Target, the chemotaxis protein CheW from Halobacteriales: MSKSVADVQVLVFRLEDKRYCVDIAHVDEIVDREKLTQLPNSKPHVEGVMDLRGTTTTIVNPKTVLELDDSETGDRVVVFDTEGEGSTGWLIDEVSQVVSVDEEELDESVESESVHGVVRRGDDFVVWLKPSAIHA

Starting design, a minibinder of 67 residues: ELDFDEEEFQRLFQAYVMIFNYFLERRRAAGGGSGDDDDDDDLDRLLELLLEILRFLFRAYKRWRRA

Predicted complex (target, then binder):
Amino acid sequence: MSKSVADVQVLVFRLEDKRYCVDIAHVDEIVDREKLTQLPNSKPHVEGVMDLRGTTTTIVNPKTVLELDDSETGDRVVVFDTEGEGSTGWLIDEVSQVVSVDEEELDESVESESVHGVVRRGDDFVVWLKPSAIHA
Amino acid sequence: ELDFDEEEFQRLFQAYVMIFNYFLERRRAAGGGSGDDDDDDDLDRLLELLLEILRFLFRAYKRWRRA
């Protein structure tokens, strides 16, 4: 099976005053944050776990990994289908939109451990993240 | 070729995200000063429905993408 990869659908979301995106093929759902059960000895970006319909979902704060101001955590969770056991969710401030990204709009010259590239959208820039670098 | 219209999918996804954000802002405003419990329950149920619709859309896209 071969589909065109010229247009990839990404979920755009906000952390503080900046926009980020991920390929929506990684995303299972968006939910409200509920009470988190804290885990002892977890990594700094792990906020806790949340039960989601019988599945334990590890909740992480991307602001910590991206070295943003993480003094305020979001109330929205983007839940990912991870390759490992269980699910991982990210605390985000706001879901913005779903858009198509053309190959020519993506600048991969700024790739790093957590960044796939940067997408130009008019006068704005959206940072395309690698989910594996942020997951727990 | 699959019978999947990416432009229609994007329009549906964006529409539900916009509707969700609109009513989420209404809930935040109502929680700040409202004492009307009936409106809060209806709004919470609507937001839950919108999230379920979005969940369906995520799964539909993944199935199409994997095919």

The site on CheW is built mostly from strands. It offers a hydrophobic surface that includes L11, I24, I30, V31, V95 and V98, along with the acidic residues D23, D28, E29, D32, D75 and D81 and the basic residues R53 and R76. The binder lays two helices, joined by a loop, across this surface.

Each mutant carries one swap in the binder and is compared with the current lead, which at first is the starting design. All structures and effects described here come from computation, and none from experiment.

R28→Y ranks worse than the starting design. Binder R28, in the first helix, lies near target R76, so removing one of two neighboring positive charges might look helpful. Yet the tyrosine mutant cannot be placed on the target reliably, which leaves no new contacts to explain the result.

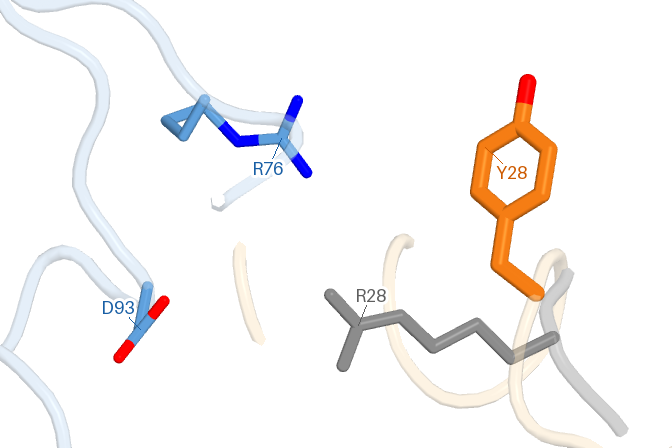
R28→Y laid onto the earlier design's pose, with the old side chain in gray, the new one in orange, and target R76 and D93 in blue. Here and below, any dashes link polar atoms that lie close in one sampled model; a bond that most other predictions lack is treated as absent in the text.

With V17→T, computed binding goes down. Binder V17, midway along the first helix, rests against target V95, and the mutant has no dependable binding geometry. Threonine has nearly the shape of valine but trades a methyl for a hydroxyl, so the likely cost is a polar group in a hydrophobic contact.

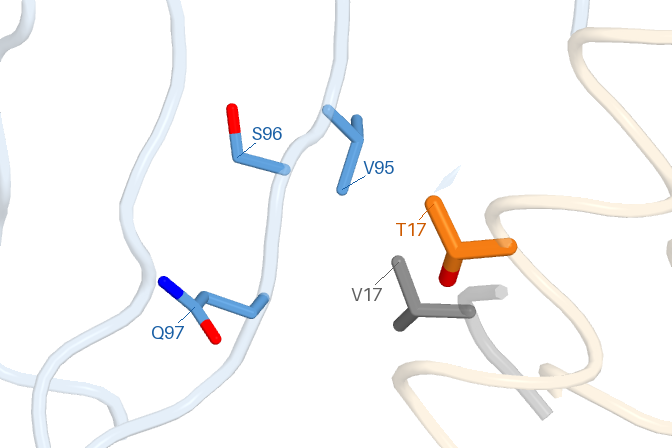
V17→T beside target V95, S96 and Q97.

E6→R leaves predicted binding about the same. Binder E6, early in the first helix, sits near the like charge of target D7, whereas arginine lies against D7 and forms a salt bridge. Elsewhere, binder K62 gains a hydrogen bond to the backbone of target V27, and binder Q14 loses its packing against target Q97. These changes may offset one another, or a salt bridge at the rim may be worth little in water. The starting design remains the current lead.

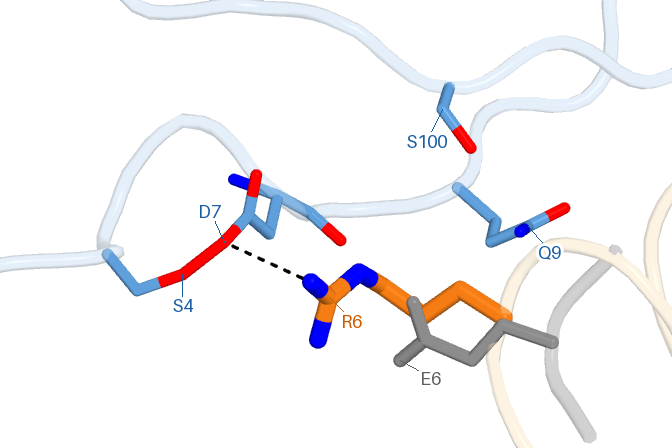
E6→R with target S4, D7, Q9 and S100.

F13→Y is predicted to be damaging. The phenyl ring of binder F13 extends from the first helix onto target I24 and V98, and with tyrosine there the modelled complex becomes uncertain. A plausible reading is that the added hydroxyl finds neither room nor a partner among these nonpolar side chains.

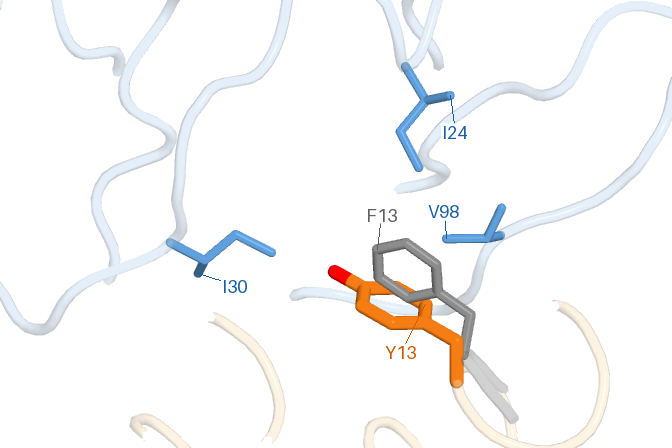
F13→Y among target I24, I30 and V98.

For Q14→N, predicted affinity increases greatly. At this first-helix position, both amides touch target Q97 and hydrogen bond to the backbone of target V98. The new contacts appear nearby, where binder Q10 gains a hydrogen bond to target Q9 and binder F13 reaches target L11. Asparagine is one methylene shorter, so it may draw the helix into a closer fit while making the same bond with a less flexible side chain. This mutant becomes the current lead, and N14 is carried forward.

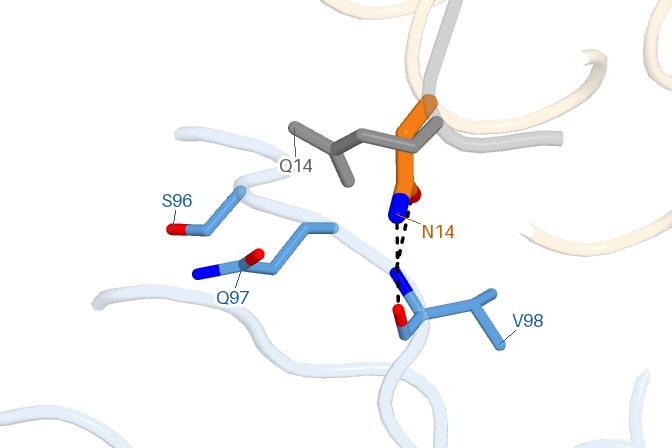
Q14→N alongside target S96, Q97 and V98.

Q10→I ranks far worse. In the current lead, binder Q10 hydrogen bonds to target Q9 and S100 and leans on target V98. Isoleucine keeps only the V98 contact, since its side chain cannot form hydrogen bonds. Binder F13 also loses target I24, and binder Y61 loses target Q9 and A25. The swap seems to give up polar contacts without adding packing in return, and new bonds from binder K62 to the target backbone do not rescue it.

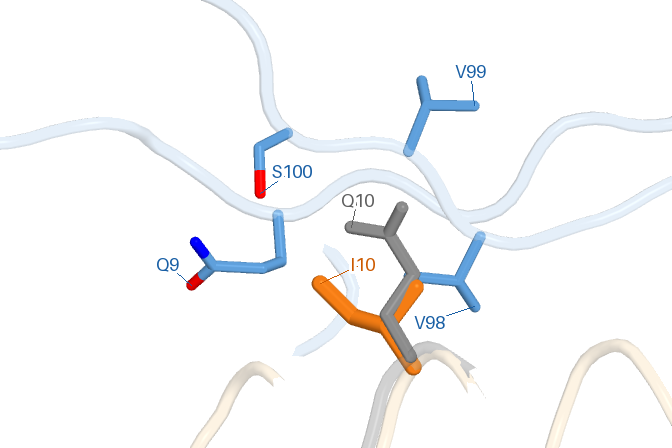
Q10→I with target Q9, V98, V99 and S100.

Predicted binding is reduced by R65→H. Near the end of the second helix, binder R65 forms a salt bridge with target D23 and lies against target A25. Histidine, shorter and mostly uncharged, makes no lasting contact with the target. The position probably needs reach, positive charge or both.

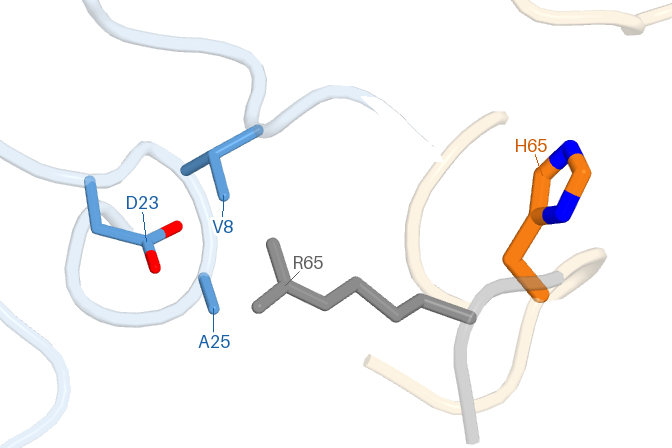
R65→H near target V8, D23 and A25.

After K62→N, computed binding goes down sharply. Binder K62, also in the second helix, touches target A25 and pairs with two target carboxylates, D28 and D81. Asparagine offers only a hydrogen bond to the backbone of target V27, and binder F13 and Y61 lose some packing as well. A short neutral amide appears to be a poor substitute for a cation in this acidic patch.

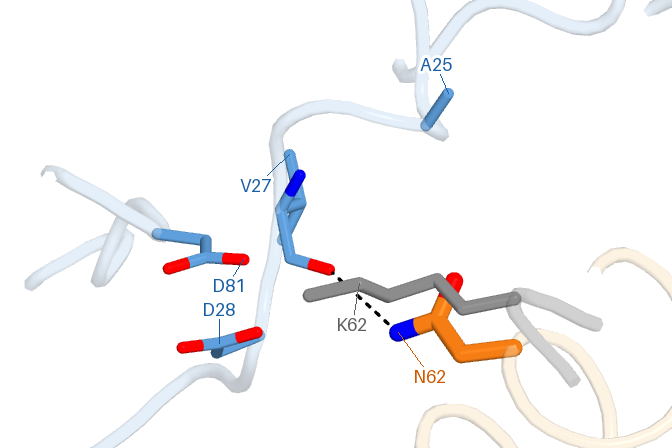
K62→N with target A25, V27, D28 and D81.

L51→F is predicted to be tolerated, with no clear gain. Binder L51, in the second helix, covers target I30 and V31, and the larger ring extends that coverage to target D32 and R76. Meanwhile, binder F9 and F13 both lose target I24, and F13 loses target L11. Packing added in one place may be paid for in another, and the current lead keeps its leucine.

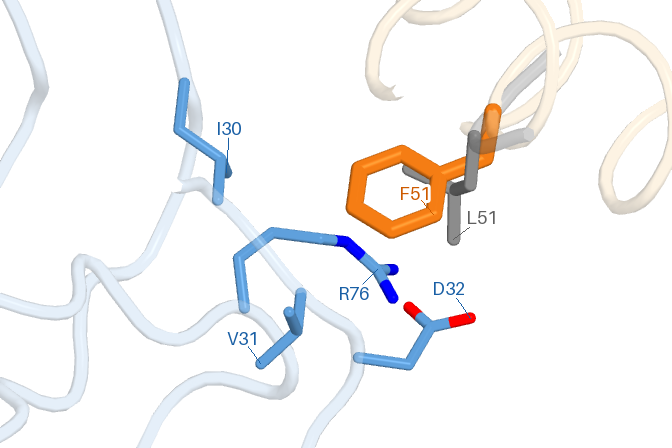
L51→F, with the old binder laid onto the new pose, beside target I30, V31, D32 and R76.

L24→F ranks better. Binder L24, late in the first helix, contacts only target R76, while phenylalanine spans target D75 and R76. Two salt bridges also appear, from binder E25 to target R76 and from binder R28 to target D75. An aromatic face is a good partner for arginine, and it may settle this end of the helix where the charges can pair. The mutant becomes the current lead, carrying both N14 and F24.

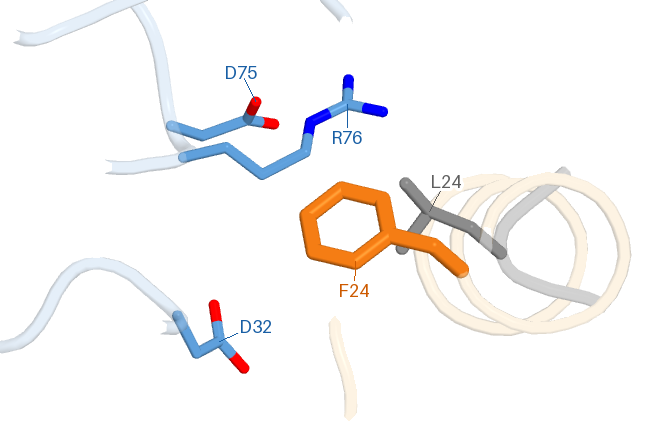
L24→F with target D32, D75 and R76.

Predicted affinity hardly moves with L51→K. Lysine gives up the leucine's contact with target I30, keeps target V31 and adds a salt bridge to target D32. However, binder E48 now sits near that same acid, and binder F20 loses target R76. The exchange of packing for charge pairing looks roughly even, and the swap is not kept.

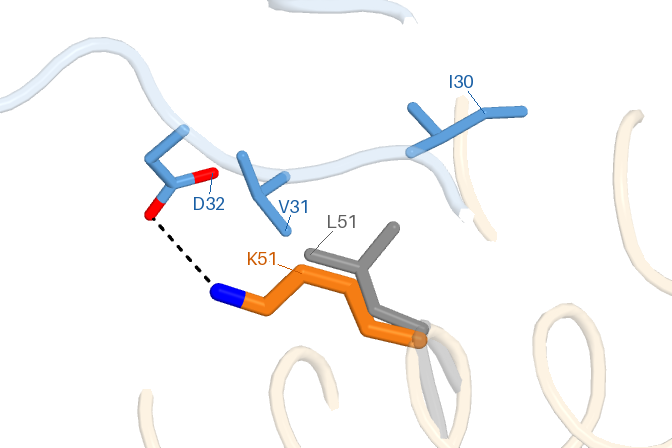
L51→K next to target I30, V31 and D32.

D39→I ranks about level with the current lead and is set aside. The position lies in the binder's acidic stretch at the start of the second helix. Neither aspartate nor isoleucine engages the target there, which probably explains why so large a chemical change matters so little.

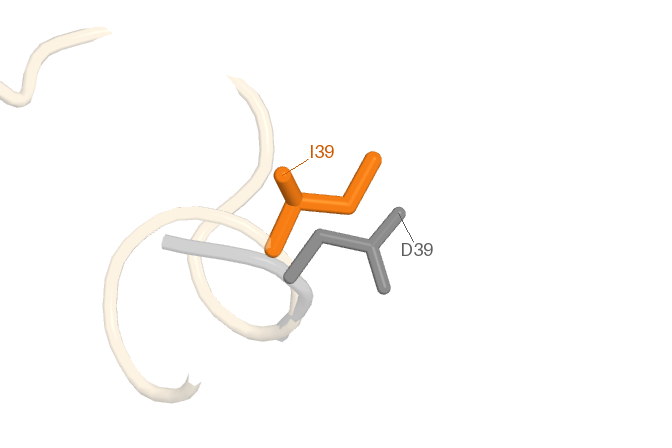
D39→I, with no target residue close enough to draw.

With A60→G, predicted affinity decreases. Neither residue at this second-helix position holds a contact with the target, but the neighbors suffer: binder Y61 loses target A25, and binder K62 loses its salt bridge to target D81. Alanine favors helices and glycine loosens them, so the swap may weaken the support for these side chains.

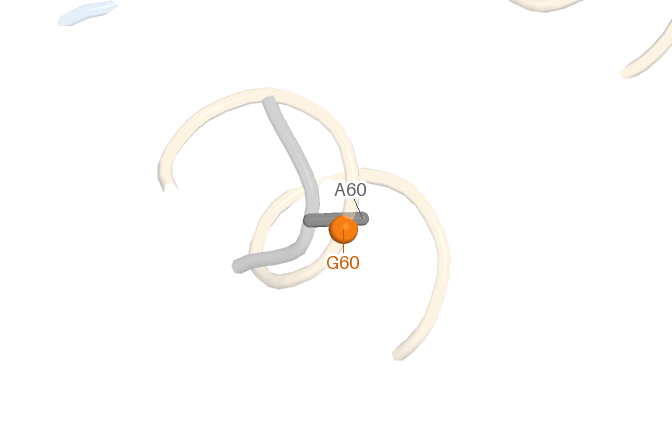
A60→G, with no target residue within drawing range.

E25→D leaves computed binding essentially unchanged. Binder E25 reaches from the first helix to form a salt bridge with target R76. The shorter aspartate loses that pairing and lies near the like charge of target E94. That this costs so little suggests the bridge is a minor part of the gain seen with binder F24. The current lead retains E25.

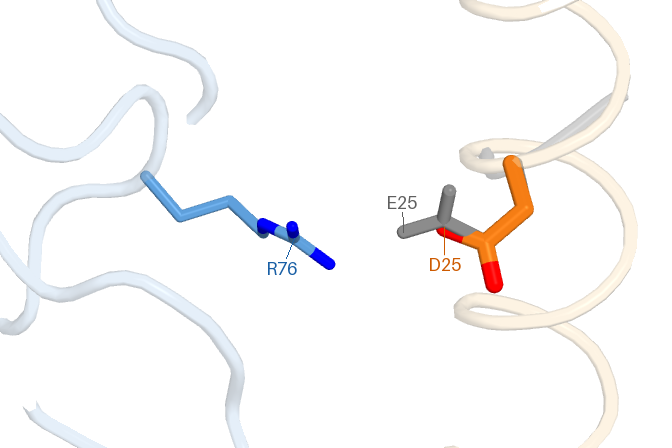
E25→D near target R76.

S34→G is predicted to be tolerated but brings no advantage, so serine stays. This residue belongs to the binder's connecting loop and has no persistent target contact in either form. An already glycine-rich loop can presumably absorb flexibility more easily than a helix can.

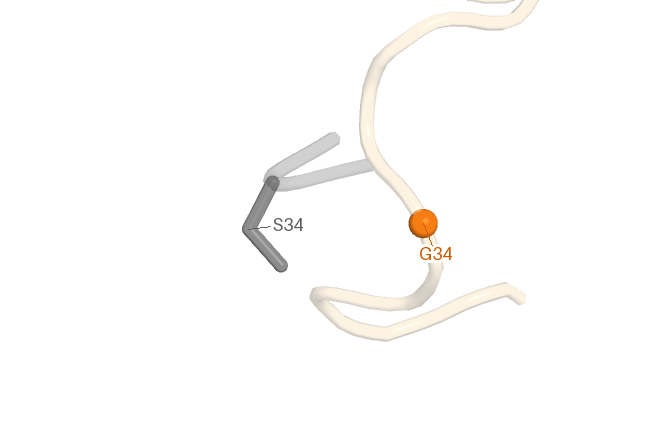
S34→G, with the old binder laid onto the new pose and no target residue near enough to show.

Predicted binding is greatly reduced by R27→F. Binder R27, toward the end of the first helix, forms a salt bridge with target D32, whereas phenylalanine finds no stable partner. The bridge from binder E25 to target R76 disappears too. An uncharged ring cannot replace the ion pair, which may help hold this end of the helix in place.

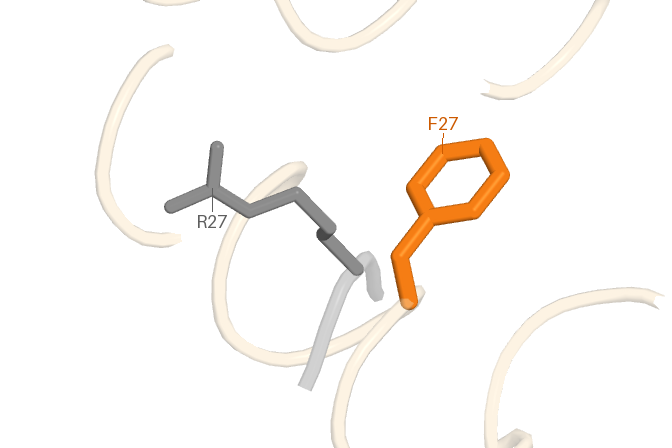
R27→F, with the old binder laid onto the new pose and no target residue close enough to draw.

Q10→F ranks about the same as the current lead and is not adopted. The glutamine's hydrogen bonds to target Q9 and S100 are gone, but the ring lies against target Q9, I24 and V98. Compare isoleucine at this position, which touches only V98 and ranks far worse. The hydrogen bonds thus seem replaceable, provided that the new side chain reaches far enough to supply broader packing.

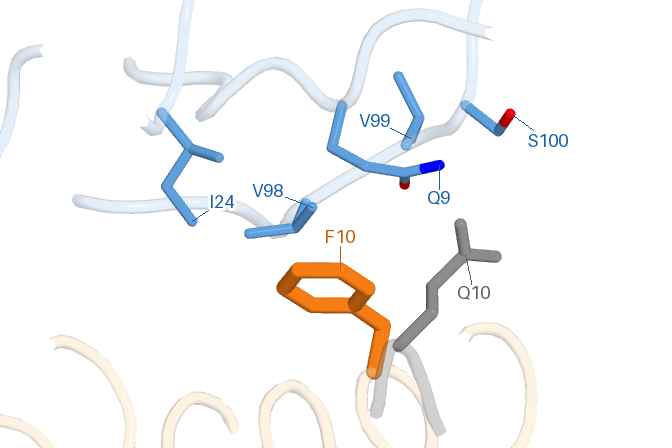
Q10→F among target Q9, I24, V98, V99 and S100.

R27→W is predicted to be severely damaging. Like phenylalanine, tryptophan forfeits the salt bridge to target D32 and establishes no lasting contact of its own. Binder E25 again loses target R76, and binder F24 slips off target D75. Two different rings giving the same result supports the inference that this position depends on its positive charge.

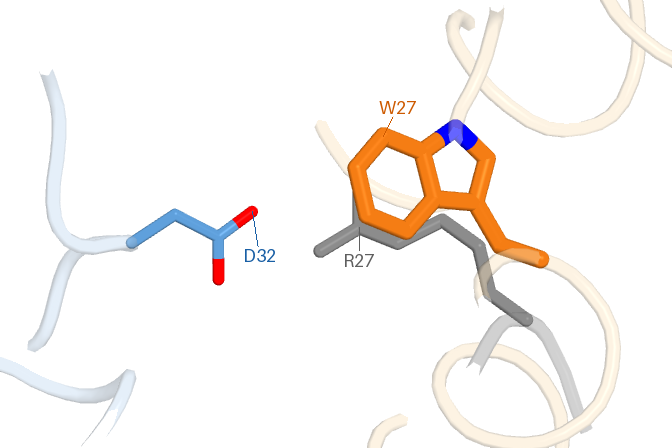
R27→W near target D32.

The best design overall is Q14→N + L24→F, which ranks far better than the start and has a confidently predicted interface: ELDFDEEEFQRLFNAYVMIFNYFFERRRAAGGGSGDDDDDDDLDRLLELLLEILRFLFRAYKRWRRA

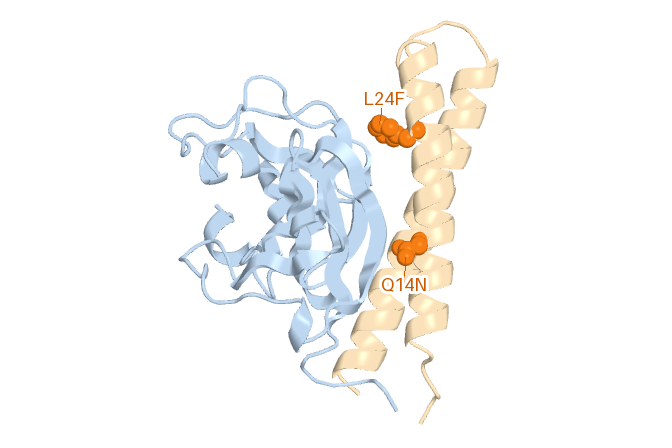
The whole final complex, with the target in pale blue, the binder in pale orange, and the changed side chains N14 and F24 as orange spheres.

Against CheW, the predictions favor a binder with a nonpolar center. Binder F13 covers target L11, I24 and V98, and binder V17 meets target V95, and a hydroxyl is unwelcome at either position. Binder F58 and Y61 also pack broadly in the model, although no swap tests them. Along the target strand, the short amide of asparagine is strongly preferred to glutamine at binder position 14, where it bonds to the backbone of target V98. Phenylalanine is preferred to leucine at binder position 24, over target D75 and R76. Binder position 10 accepts either a hydrogen-bonding glutamine or a broad phenyl ring, but not isoleucine.

Around that center, the predictions favor long, positively charged side chains facing the target's acids: binder R27 for target D32, binder K62 for target D28 and D81, and binder R65 for target D23. They argue against trading these for neutral or aromatic residues, and against glycine in the helix at binder position 60. Binder positions 6, 25, 34, 39 and 51 tolerate the swaps tried, but an extra salt bridge or a wider contact there is not enough to raise predicted affinity.